Designing a nanobody against a YolD-like protein

The most distinctive residue at this site is a tryptophan on a beta strand toward the target's C terminus. It shares the site with a second tryptophan, a tyrosine, several small residues, a short loop and part of a helix. The target is a YolD-like family protein from Flavobacteriales, possibly just one domain of it, and the binder is a 112-residue nanobody. Every structure and binding outcome here is a computational prediction, and nothing has been measured in an assay.

Target sequence: MQEVVKTKPQIIEKELIPQLKFPKELSHVQQEGLMEKLIEATKLGNIDHVKVAIVFEDSEGVKQVETTIWAAGLNYICLKGGMWLPIANIIKIETL

Starting nanobody: EVQLVESGGGLVQAGGSLRLSCVASGISLAGKILAWYRQPPGNERDWVATISILATYYADSVKGRFTVSRDNAKNTLYLQMNSLEPEDTATYYCWDDGNDIWGQGTLVTVSS

Numbering runs sequentially along each chain and follows no antibody scheme. Each step makes a substitution in the incumbent, meaning the best design so far.

Step 1 is D97E, in the binder's CDR3. The starting design has no reliable placement on the target, so Asp97 has no contacts to describe. Following D97E, the binder is predicted to bind much more strongly. Glu97 lies against the target's Gly73, Tyr76 and Trp84 and hydrogen bonds to the backbone of Leu74, Asn75 and Tyr76. The charge is unchanged, so the likely explanation is reach: an extra methylene lets the carboxylate meet backbone NH groups along the loop. This design becomes the incumbent.

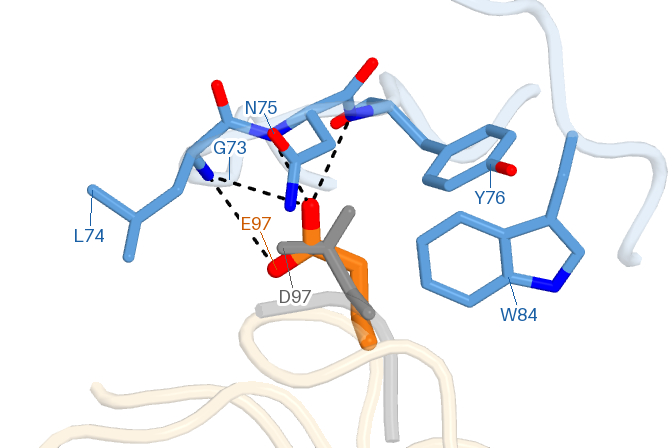
D97E, with the old side chain in gray, the new one in orange, and target residues Gly73, Leu74, Asn75, Tyr76 and Trp84 in blue. Dashes in these pictures mark polar contacts in a single prediction; the text counts only contacts that most of the models share.

Step 2 is G98P, next door, where the binder's Gly98 hydrogen bonds through its backbone to target Asn75. The change hurts predicted binding and is dropped. Pro98 keeps that bond and adds contact with target Leu74, so the contacts alone don't explain the loss. Proline's ring restricts the backbone, which may strain this part of CDR3.

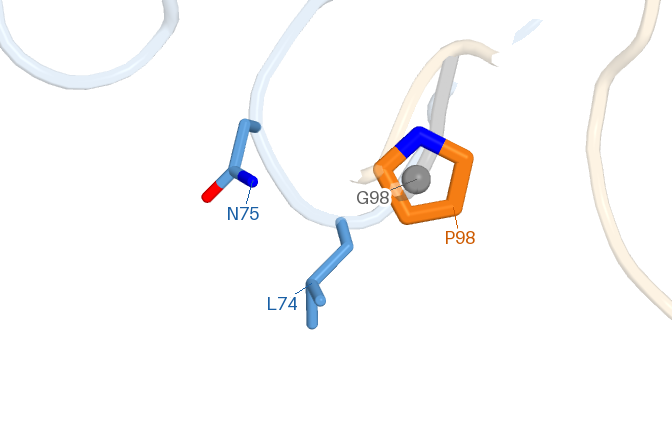
G98P beside target residues Leu74 and Asn75.

Step 3 is L54F, in CDR2, where Leu54 only grazes Thr42 and Asn46 on the target's helix. Under L54F, the computed affinity moves downward, so leucine stays. Phe54 makes no lasting contact with the target. Perhaps the rigid ring cannot settle against the helix as this design sits, and so gives up the little contact that leucine has.

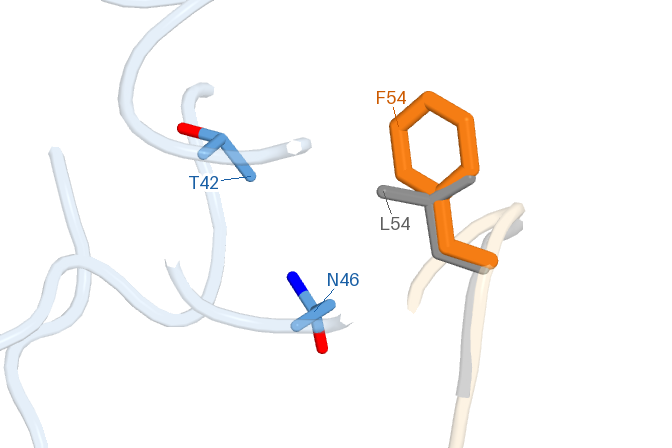
L54F with target residues Thr42 and Asn46.

Step 4 is E97M. It replaces the glutamate that bonds to the target backbone from Leu74 to Tyr76 and rests on Gly73, Tyr76 and Trp84. The variant comes out as likely far looser than the incumbent, and it no longer has a dependable bound arrangement. Methionine has comparable length, but its sulfur is a poor hydrogen bond acceptor, which suggests that reach is useful only with the right polar group at the tip.

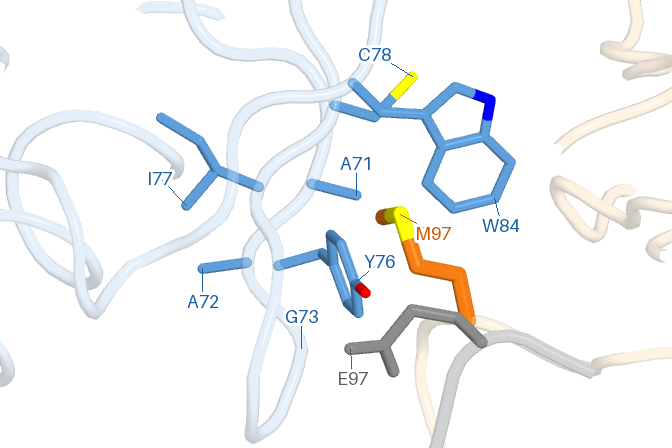
E97M among target residues including Gly73, Tyr76 and Trp84.

Step 5, E97W, puts a large aromatic in place of the same glutamate, with its loop hydrogen bonds and its contacts to target Tyr76 and Trp84. E97W is expected to weaken binding severely. Again, no convincing complex emerges. An indole might seem a good partner for those rings, but it cannot accept hydrogen bonds as a carboxylate does and is probably too bulky. Glu97 stays.

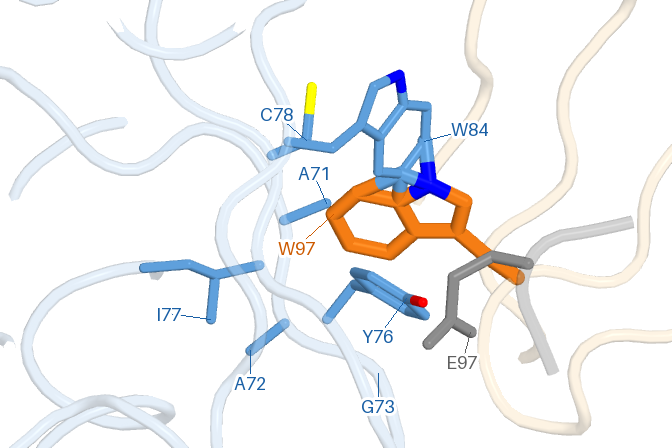
E97W with target residues including Gly73, Tyr76, Cys78 and Trp84.

Step 6 is D100M, further along CDR3, where Asp100 touches target Tyr76 and hydrogen bonds to it. Following D100M, the binder is predicted to bind about as strongly as before. Met100 loses the hydrogen bond but lies against target Asn75 and Tyr76. Either the packing makes up for the bond or this position contributes little. The incumbent keeps Asp100.

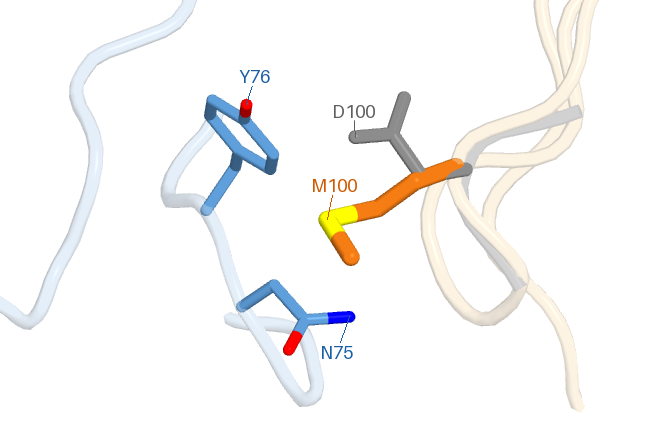
D100M next to target residues Asn75 and Tyr76.

Step 7 is Y57H, in CDR2. Tyr57 leans on target Trp70 and hydrogen bonds to both Asn46 and the Trp70 backbone. The change helps predicted binding and is carried forward. His57 retains the Asn46 bond and the Trp70 packing while losing the backbone bond, so the contacts offer no clear reason for the gain. One possibility is that the smaller polar ring serves both partners with less strain.

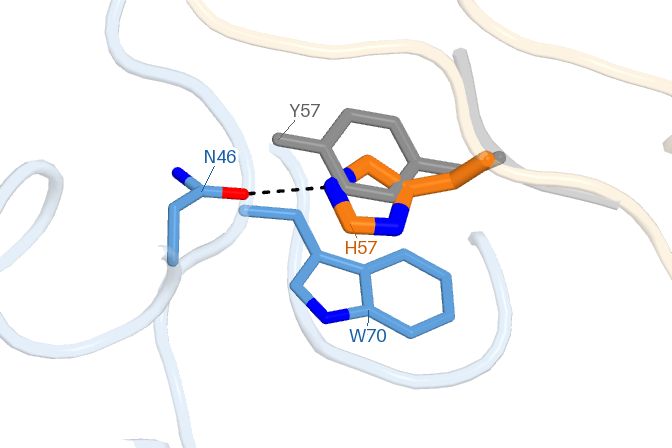
Y57H with target residues Asn46 and Trp70.

Step 8 tries G98P on the incumbent that now carries His57. Gly98 still has its backbone hydrogen bond to target Asn75. Under G98P, the modelled affinity moves downward, and glycine is retained. The bond survives, but the binder's Glu97 loses its contact with target Trp84. That fits the idea that a stiffer backbone at position 98 disturbs the residue beside it.

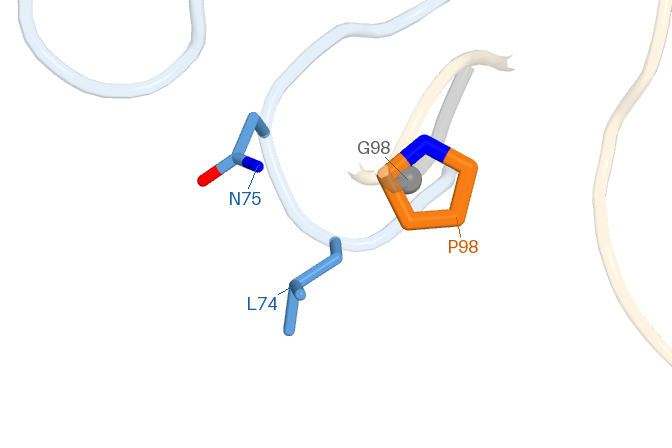
G98P in the His57 design, with target residues Leu74 and Asn75.

Step 9 is I33F, in CDR1, where Ile33 covers target Ala71, Ala72, Gly73 and Trp84. This variant is computed to be far looser than the incumbent and is discarded. Phe33 touches only Ala71 and Cys78, and the binder's Thr50 and Glu97 both come away from Trp84. Alanines and glycine make a shallow surface that a partner must approach closely, so a large ring here probably props the two proteins apart.

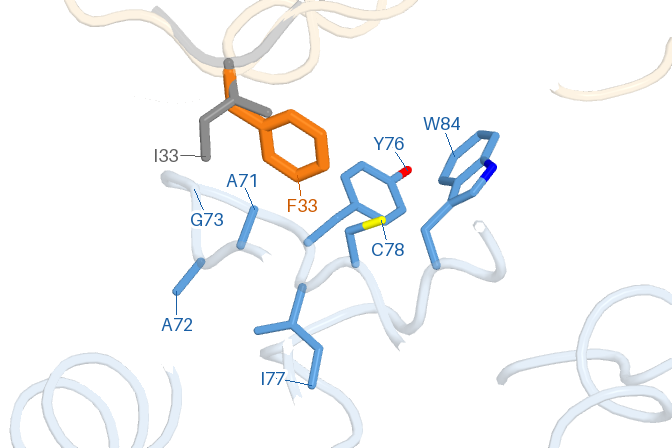
I33F with target residues including Ala71, Ala72, Gly73, Cys78 and Trp84.

Step 10 is S52E, in CDR2, where Ser52 just brushes target Ala71. S52E is expected to weaken binding sharply, so serine stays. The variant cannot be placed on the target with confidence, leaving no new contacts to inspect. A plausible reading is that a longer, charged side chain meets a close, largely nonpolar surface with nothing to repay the cost of shedding its water.

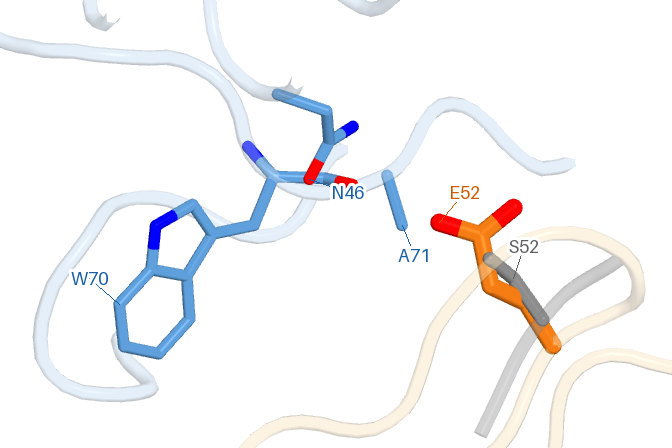
S52E near target residues Asn46, Trp70 and Ala71.

Step 11 is I33V, which takes one carbon off the isoleucine lying over target Ala71, Ala72, Gly73 and Trp84. Following I33V, the binder is predicted to bind much more strongly, and this becomes the incumbent. Val33 lets go of Ala72 but keeps the other contacts. Elsewhere, binder Thr50 gains target Cys78, binder Leu54 settles onto target Thr42 and Lys43, and binder Asp100 loses both its hydrogen bond and its packing with target Tyr76. The smaller side chain seems to let the nanobody reseat, bringing CDR2 closer at some cost to the edge of CDR3.

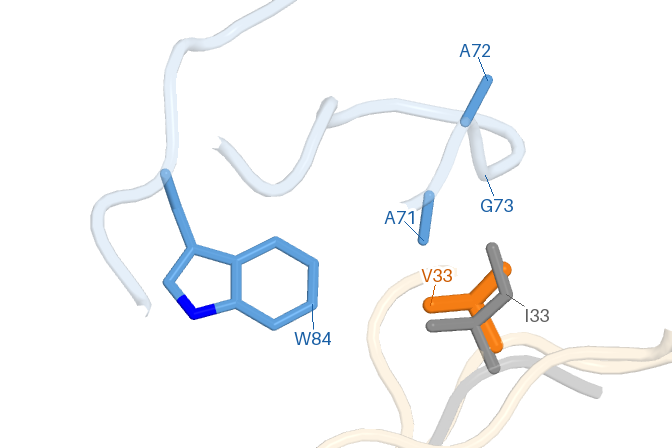
I33V with target residues Ala71, Ala72, Gly73 and Trp84.

Step 12 is E97L. In the new incumbent, Glu97 still bonds to the target backbone from Leu74 to Tyr76 and touches Gly73, Tyr76 and Trp84. The change badly hurts predicted binding and is not kept. Leu97 contacts only Tyr76. The binder's Asp100 recovers its hydrogen bond and packing with that tyrosine, without rescuing the design. As with methionine and tryptophan, the missing carboxylate is the likeliest cause.

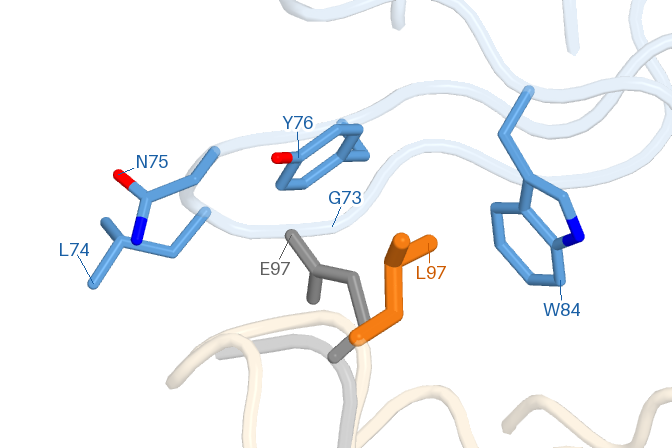
E97L with target residues Gly73 through Tyr76 and Trp84.

Step 13 is L54Y, with Leu54 now resting on target Thr42 and Lys43. Under L54Y, the predicted affinity hardly moves, and leucine remains. Tyr54 touches the same residues, so the ring apparently fits but adds nothing. Phenylalanine was tried in an earlier design, so the difference between the two aromatics could reflect either the hydroxyl or the changed seating of CDR2.

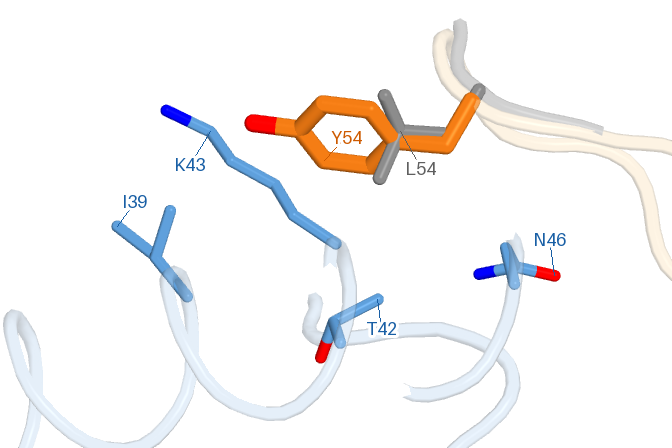
L54Y with target residues Ile39, Thr42, Lys43 and Asn46.

Step 14 is G98R, which adds a long, positive side chain where glycine offers only its backbone bond to target Asn75. The prediction puts this variant roughly on par with the incumbent, which stands. Arg98 preserves the bond and reaches target Leu74. There is evidently room for a side chain here, which points to backbone restriction, more than size, as the trouble with proline.

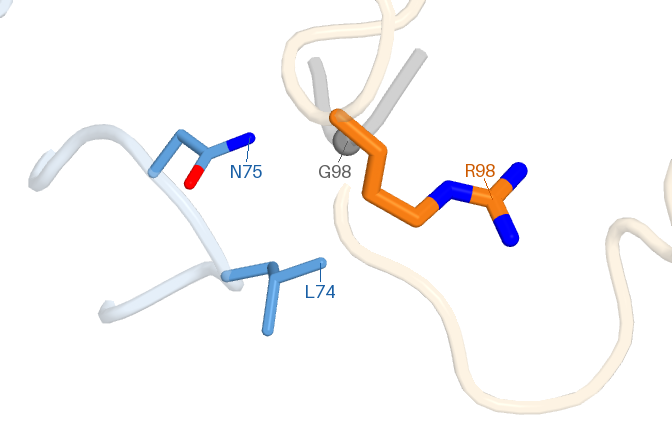
G98R beside target residues Leu74 and Asn75.

Step 15 is T50F, in CDR2, where Thr50 sits against target Cys78 and Trp84. T50F is expected to weaken binding greatly, so threonine stays. Phe50 keeps those contacts and adds Trp70 and Ala71, but the binder's Val33 loses target Gly73. The ring probably acts as a wedge, touching more of the target itself while spoiling the close fit nearby.

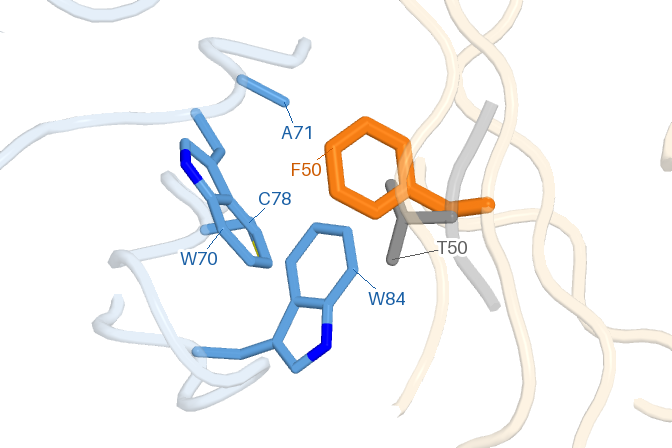
T50F with target residues Trp70, Ala71, Cys78 and Trp84.

Step 16 is K32R, in CDR1, where Lys32 has no consistent contact with the target. Following K32R, modelled binding is about as strong as before, and the incumbent is unchanged. Arg32 only skims target Leu74. Exchanging one positive side chain for another at the rim presumably alters too little to matter.

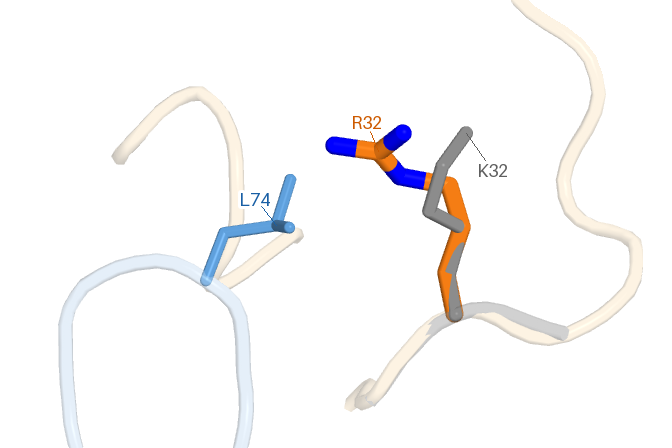
K32R near target residue Leu74.

Step 17 is G98A, adding a methyl group to the glycine whose backbone bonds to target Asn75. The change is essentially neutral for predicted binding and is not adopted. Ala98 keeps the bond and touches target Leu74, just as arginine does. Contact with Leu74 from this position appears to be worth little.

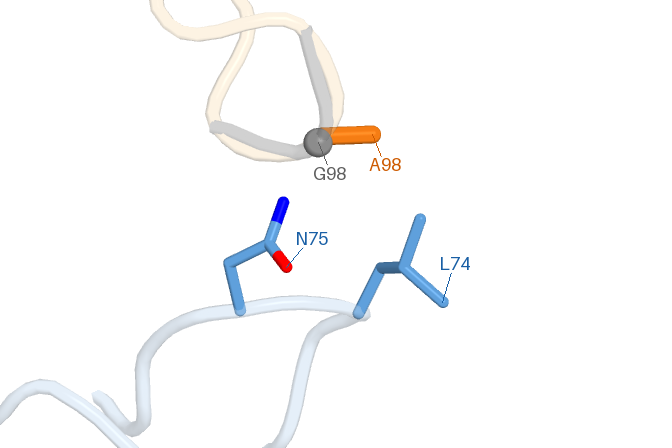
G98A beside target residues Leu74 and Asn75.

The best design overall is I33V + Y57H + D97E. It is predicted to bind far better than the starting nanobody, and its interface is modelled with confidence.

Final sequence: EVQLVESGGGLVQAGGSLRLSCVASGISLAGKVLAWYRQPPGNERDWVATISILATHYADSVKGRFTVSRDNAKNTLYLQMNSLEPEDTATYYCWDEGNDIWGQGTLVTVSS

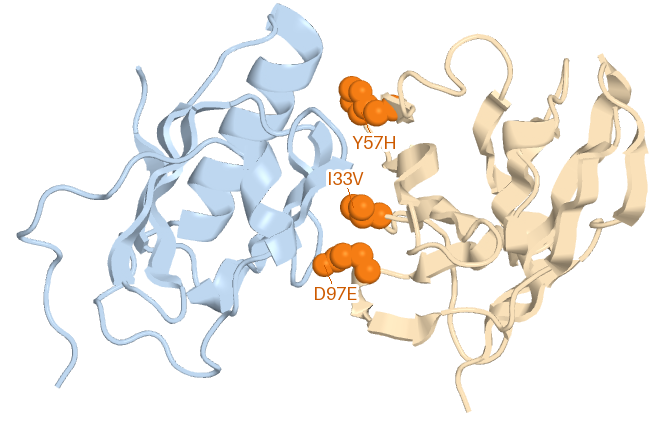
The final complex, with the target in pale blue, the binder in pale orange, and the side chains from I33V + Y57H + D97E as orange spheres.

What the predictions favor most clearly is a glutamate at binder position 97, long enough to bring a carboxylate to the target backbone from Leu74 to Tyr76. Around it, target Trp84 is the hub of the interface: the binder's Val33, Thr50, Trp95 and Glu97 all press against it, and framework Tyr37 hydrogen bonds to it. Binder Trp95 also meets target Tyr76, while framework Trp47 covers target Trp70, Gly81 and Gly82. Tyr37, Trp47 and Trp95 are never varied, so their importance is inferred from contacts alone.

Over the target's strands, the predictions favor compact binder side chains, with valine at 33, threonine at 50 and serine at 52. Toward the helix, they prefer histidine to tyrosine at 57 for bridging target Asn46 and Trp70, and accept leucine or tyrosine at 54 against target Thr42 and Lys43. Binder positions 32, 98 and 100 tolerate some change without any predicted gain. The things to avoid are a shorter or nonpolar residue at 97, phenylalanine at 33 or 50 and possibly at 54, glutamate at 52, and proline at 98. On this surface, a close fit across the whole site is expected to count for more than extra contacts from a single large side chain.